Researcher: Which surface of the target does this binder cover? The target is a bacterial glutaredoxin, and the binder is an 83-residue minibinder.

Target sequence: MSAITVYTKPTCPYCLAAKALLRSKGVAFNEISIEGDAAKTREMIERSGRRTVPQIYIGDTHVGGFDDLHALDAQGGLDTLLAATV

Starting binder: SEKEEKRRRVKKLLKKLKKEEKKVAKELKAAGGRSKRLKVALEFLKEAIEGFKKILAGEYLDEFVDEFDEESVMKILRRIMAQ

The predicted pose of the binder on its target:
Amino acid sequence: MSAITVYTKPTCPYCLAAKALLRSKGVAFNEISIEGDAAKTREMIERSGRRTVPQIYIGDTHVGGFDDLHALDAQGGLDTLLAATV
Amino acid sequence: SEKEEKRRRVKKLLKKLKKEEKKVAKELKAAGGRSKRLKVALEFLKEAIEGFKKILAGEYLDEFVDEFDEESVMKILRRIMAQ
């Protein structure tokens, strides 16, 4: 069971970028597609307070979307968070 | 037809992305496999190529043209590479 969750849609370029960034770190993640899935869409909205993809969770930490993940990585915070969680 | 034109656009973009993937892979190898931005760029290109292959294989070409286009993909690639 992966400690990392990414809510995605198949036609979302930023979702592809988020997954690419995580894969570049060598970590596994659980991908939850909300495409055509009202229950998973509601889950994402209730959990994150957001209606957009991607939404990234590392453990219980809501990182946000791709821009948030990318900014966290640029500051060195992503590696720290992954080490504390994975 | 309109579907045939959209298929040609997807195929053309896919060829361009495969070219970029080869270029980035070569650059990453020359860097000894240690460039963070090139690693992310390579993974992004692989994901994008797989995405376009799925769209090309399916019947949903209209969604591709409206949501998943060359400009959006190349913009993201440039952002990754600028790190």

Modeller: It covers a largely nonpolar helical stretch, target P13, Y14, L16, A17, A20 and L21, bordered by the loop around T11 and a helix carrying D67, H70 and D73. The binder meets it with helices 2 and 3 and the loop between them. All structures and binding outcomes here come from computation, not measurement.

Researcher: What does E47D do in binder helix 2?

Modeller: It is expected to reduce affinity. Glutamate lies against target L16 and forms salt bridges with K19 and R23. The shorter aspartate keeps L16 and R23 but loses K19, so an acid here may need the longer reach. The starting design remains the parent, the one we build on.

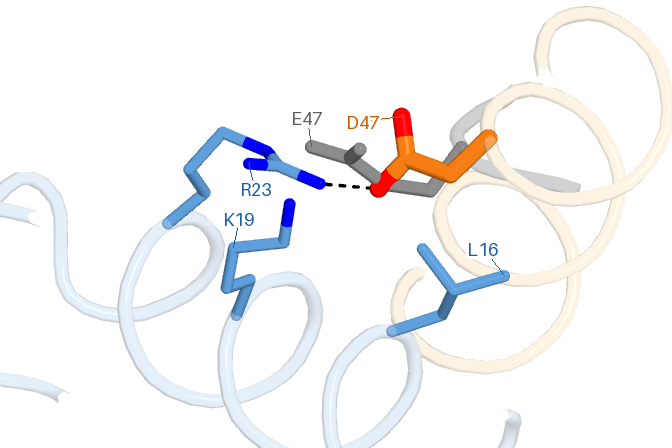
E47D beside target L16, K19 and R23, with the old side chain gray, the new one orange and target residues blue. Dashes in these pictures mark polar contacts in a single prediction; the text goes by what most predictions agree on, which may be fewer bonds.

Researcher: And K36H together with S72Y?

Modeller: That design ranks lower and is set aside. In the parent, K36 pairs with target D73, despite the like charge of target K25 nearby, while S72 in helix 3 grazes target P13. The variant cannot be placed reliably on the target. A lost salt bridge or a crowded tyrosine could be responsible.

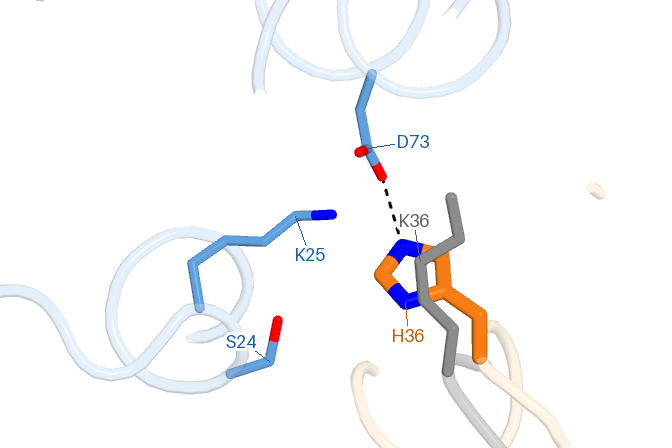
K36H with target S24, K25 and D73.

Researcher: How does E43I fare in helix 2?

Modeller: It is predicted to bind more tightly. Glutamate touches only target A20, whereas isoleucine also rests against R23 and S24. Binder V40 gains target A20, although binder E47 slips off L16. A branched hydrocarbon probably suits the alanine methyl and the arginine's carbon stem better than a charged group does. E43I is carried forward.

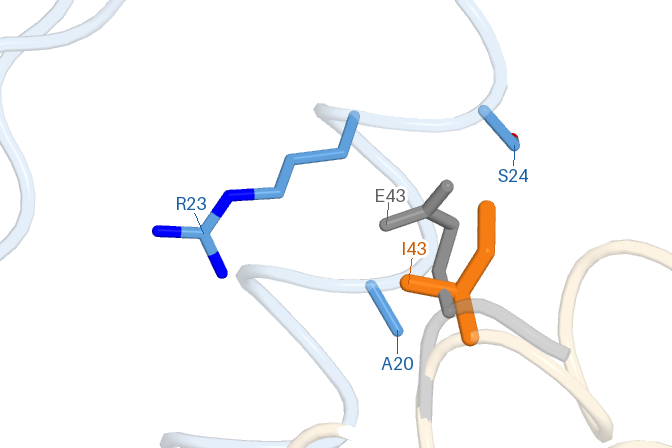
E43I with target A20, R23 and S24.

Researcher: What about I43L combined with I76R?

Modeller: Predicted binding is far worse, so both isoleucines stay. The parent's I43 covers target A20, R23 and S24, and its I76, in helix 3, sits against the rings of target P13 and Y14. No dependable pose emerges for the variant. Burying a charge against those rings is a plausible cause, but the leucine may contribute.

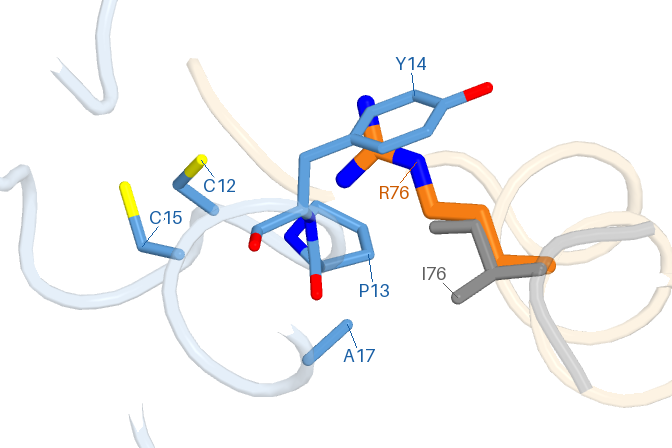
I76R, with the variant laid onto the parent's pose, beside target C12, P13, Y14, C15 and A17.

Researcher: In the binder loop, what comes of F64Q?

Modeller: This change is expected to enhance affinity. Phenylalanine has no consistent partner on the target. Glutamine lies against target T11, makes a backbone hydrogen bond to it and also hydrogen-bonds to E35. Elsewhere, binder E47 regains target L16 and binder S72 meets P13, while binder Y60 leaves P10. Closer seating against the target's loop may explain the gain, and F64Q joins the parent.

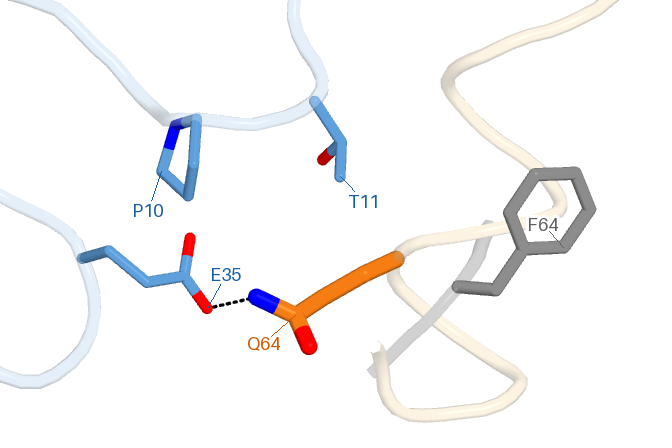
F64Q with target P10, T11 and E35.

Researcher: Suppose that loop takes Q64D and E67A.

Modeller: The design is predicted to bind more weakly, and neither change is kept. Aspartate preserves the contacts with target T11 but puts a negative charge beside E35, where glutamine offers a hydrogen bond. Alanine gives up binder E67's hydrogen bond to target T11. Repulsion, the missing bonds or both could account for it.

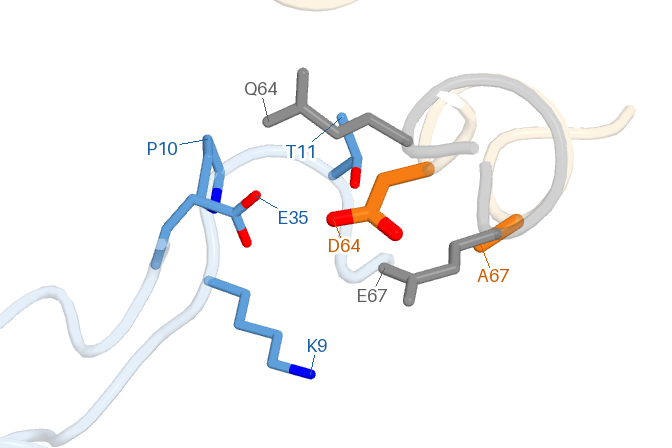
Q64D and E67A with target K9, P10, T11 and E35.

Researcher: Where do Y60G and V73P leave the design?

Modeller: It ranks far lower, so the parent stands. Glycine removes the loop tyrosine's contact with target T11, and binder Q64 loses its hold on T11 too. Proline still touches target P13, as valine does, but lacks the backbone NH that helices use for hydrogen bonding. A looser loop and a disturbed helix 3 are both possible causes.

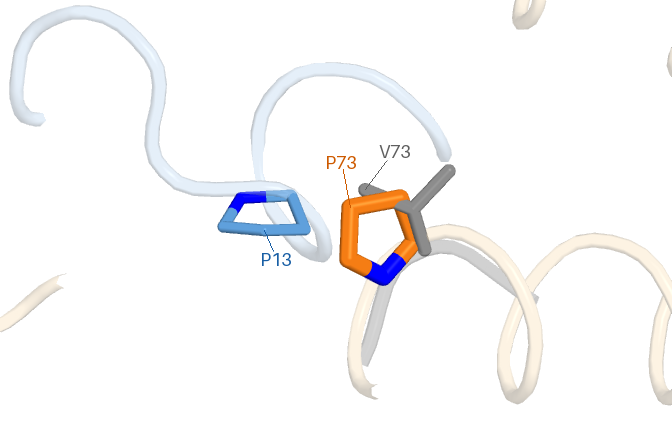
V73P with target P13.

Researcher: What is the prediction for A48F in helix 2?

Modeller: Weaker predicted binding, so alanine stays. It only skims target L16, while phenylalanine reaches P13, L16 and A17. However, binder F44 shifts from target L16 toward A20 and L21, and binder V40 loses both of those. The added ring seems to win its contacts by displacing its neighbours.

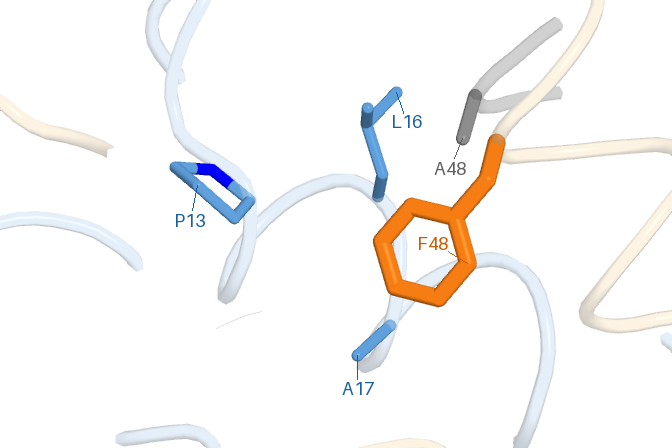
A48F with target P13, L16 and A17.

Researcher: And I76V in helix 3?

Modeller: It ranks about level with the parent. Valine, one carbon smaller, still covers target P13 and Y14, which suggests that either branched nonpolar side chain serves. Some surrounding contacts are traded: binder I80 gains target A17, for example, while binder E67 loses its hydrogen bond to T11. The parent keeps I76.

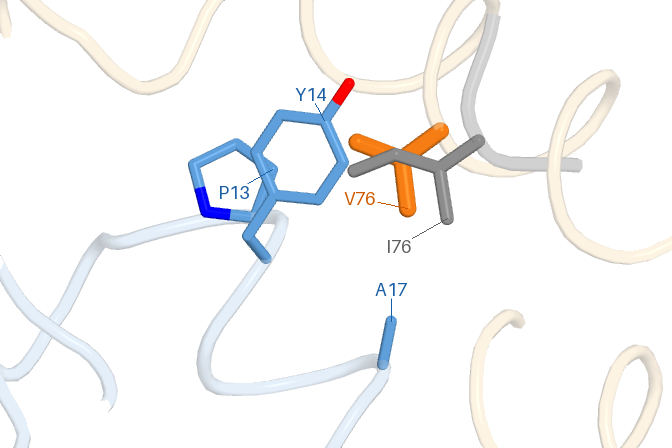
I76V with target P13, Y14 and A17.

Researcher: How does F44I compare?

Modeller: It is expected to reduce affinity sharply and is dropped. From helix 2, phenylalanine spans target L16 and A17; isoleucine touches A17 and A20 instead. Binder I43 also loses target R23, binder E47 loses L16, and binder E67 no longer bonds to T11. The broad ring apparently seats the helix in a way that being hydrophobic alone cannot.

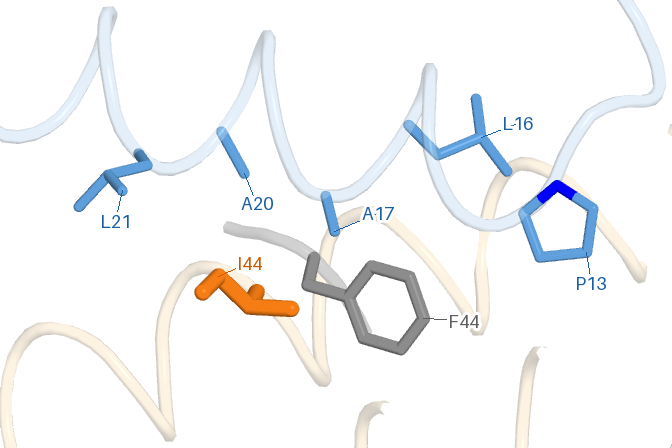
F44I with target P13, L16, A17, A20 and L21.

Researcher: What happens with F68G in the loop?

Modeller: The design is predicted to bind worse, and F68 is retained. Its ring lies across target T11, P13 and L16, whereas glycine makes no lasting contact. Binder F52 and I55 come up against target T11 as binder Q64 lets go. That rearrangement probably fails to repay the lost nonpolar cover and added flexibility.

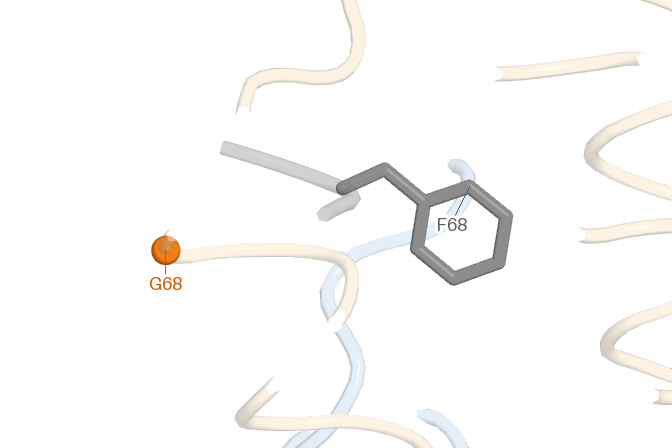
F68G, with the parent laid onto the new pose and no target residue near enough to draw.

Researcher: Take A48M with Y60H.

Modeller: Together they rank far lower, and neither is adopted. Methionine reaches target P13 and L16, which alanine hardly engages, but binder F68 loses L16. Histidine fails to keep the tyrosine's contact with target T11, and binder Q64 loses its backbone bond there. Crowding at 48 and loss of tyrosine at 60 would both fit the earlier designs, though their shares cannot be separated.

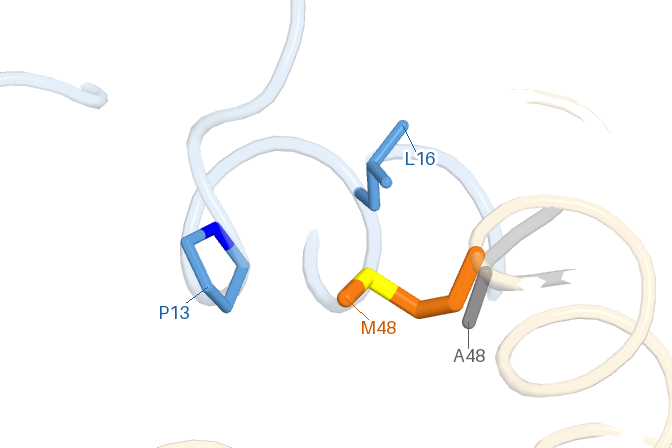
A48M with target P13 and L16.

Researcher: What about F52A and R79K?

Modeller: This pair is predicted to bind better, and both enter the parent. Position 52 in helix 2 has no persistent target contact either way. In helix 3, lysine keeps arginine's salt bridge to target D67 but not its packing against H70. Binder I55 and V65 now meet target T11 and binder Y60 meets P10, while binder Q64 leaves T11 and E47 leaves target L16. The loop may be resettling, but the contacts give no clear explanation.

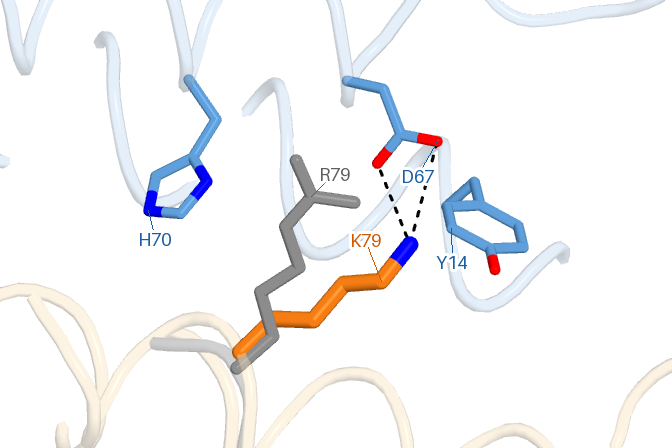
R79K with target Y14, D67 and H70.

Researcher: On that parent, what does Q64L do?

Modeller: Expected affinity is essentially unchanged. Glutamine here touches and hydrogen-bonds to target E35; leucine rests against P10 and E35, and binder E67 gains a salt bridge to target K9. The hydrogen bond therefore looks replaceable in this setting. Q64 stays.

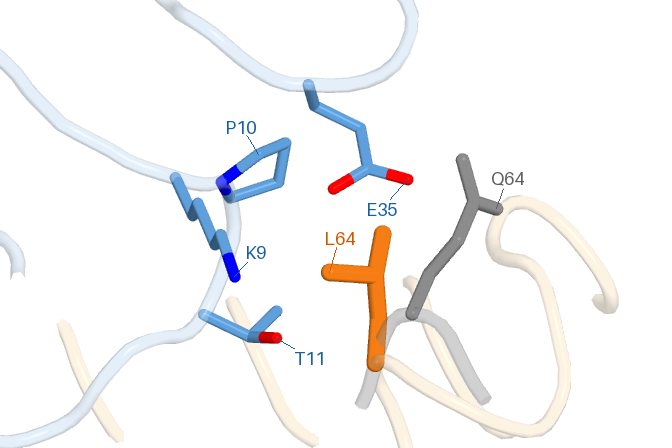
Q64L with target K9, P10, T11 and E35.

Researcher: And E47S with G51T, both in helix 2?

Modeller: The design ranks higher and becomes the parent. Serine gives up the salt bridge to target R23 and just brushes L16. Threonine settles against target T11, which glycine scarcely reaches, and binder Q64 recovers its backbone bond there. Filling that space or replacing a flexible glycine could help, but neither change can be credited alone. The salt bridge appears dispensable in this combination.

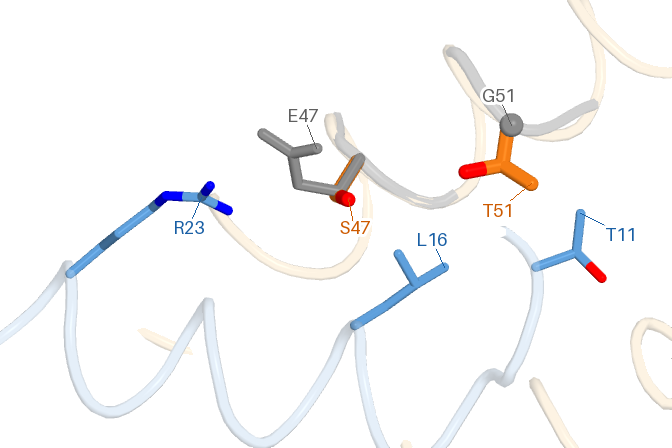
G51T and E47S with target T11, L16 and R23.

Researcher: How do K39S and K79G turn out?

Modeller: Predicted binding is about the same, and the parent is kept. Binder K39 only grazes target S24, so serine has little to lose. Glycine at 79 forfeits the salt bridge to target D67 and a backbone hydrogen bond to H70, while binder E67 gains a bond to target T11. Those lysine contacts may be worth little, since water competes for polar groups, or their loss may be offset.

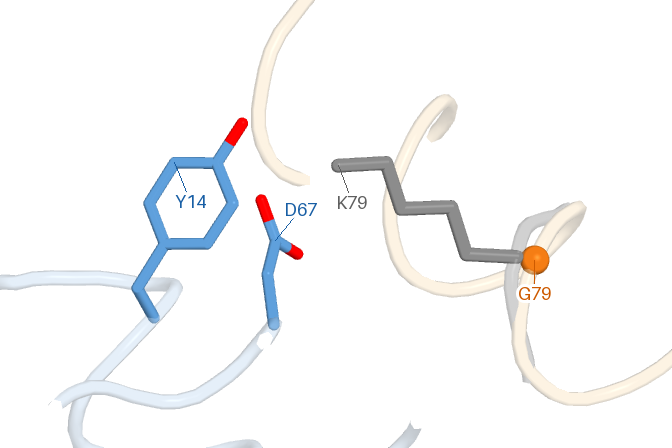
K79G with target Y14 and D67.

Researcher: What does V40M do in helix 2?

Modeller: It leaves the ranking much as it is. Methionine keeps valine's contacts with target A20 and L21 and extends to F66. The cost of ordering a flexible side chain may cancel that extra reach. V40 remains.

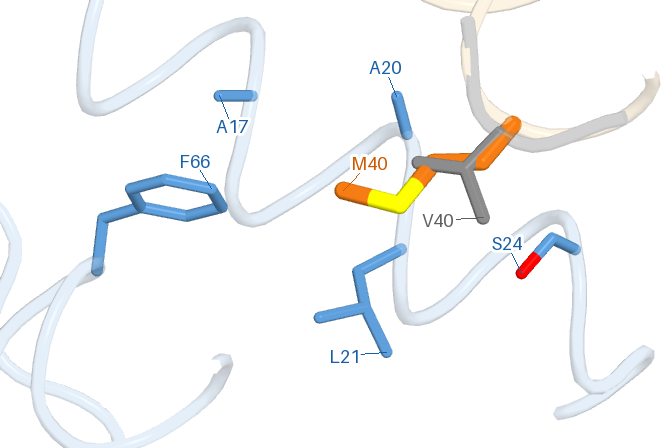
V40M with target A17, A20, L21, S24 and F66.

Researcher: Which design ranks highest overall?

Modeller: The one carrying E43I, E47S, G51T, F52A, F64Q and R79K. It is predicted to bind far more tightly than the start, with a confidently modelled interface.

Its sequence: SEKEEKRRRVKKLLKKLKKEEKKVAKELKAAGGRSKRLKVALIFLKSAIETAKKILAGEYLDEQVDEFDEESVMKILRKIMAQ

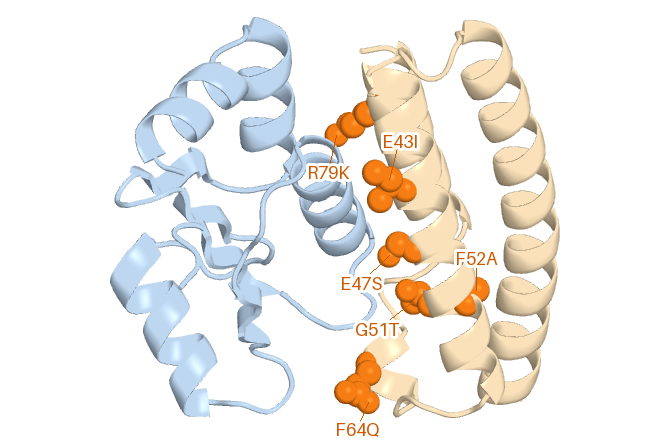
The whole final complex, with the target pale blue, the binder pale orange and side chains that differ from the start as orange spheres.

Researcher: So what does this target want from a binder?

Modeller: The predictions favor well-fitted nonpolar side chains over the target helix from P13 to S24. On the binder, that means phenylalanine at 44, isoleucine at 43, valine or methionine at 40, isoleucine or valine at 76, and a small alanine at 48. Around target P10 and T11, the preferred design uses binder T51, I55, Y60 and Q64, with leucine tolerated at 64. Phenylalanine is favored over glycine at 68, although it is not among the final design's main contacts. Binder K36 and K79 pair with target D73 and D67, but the latter pairing appears optional.

They disfavor bulk at binder position 48, swapping the ring at 44 for isoleucine, and aspartate at 47. On the weaker evidence of paired changes, they also argue against arginine at 76, proline at 73, an acid at 64 facing target E35, replacing binder Y60, and combining K36H with S72Y.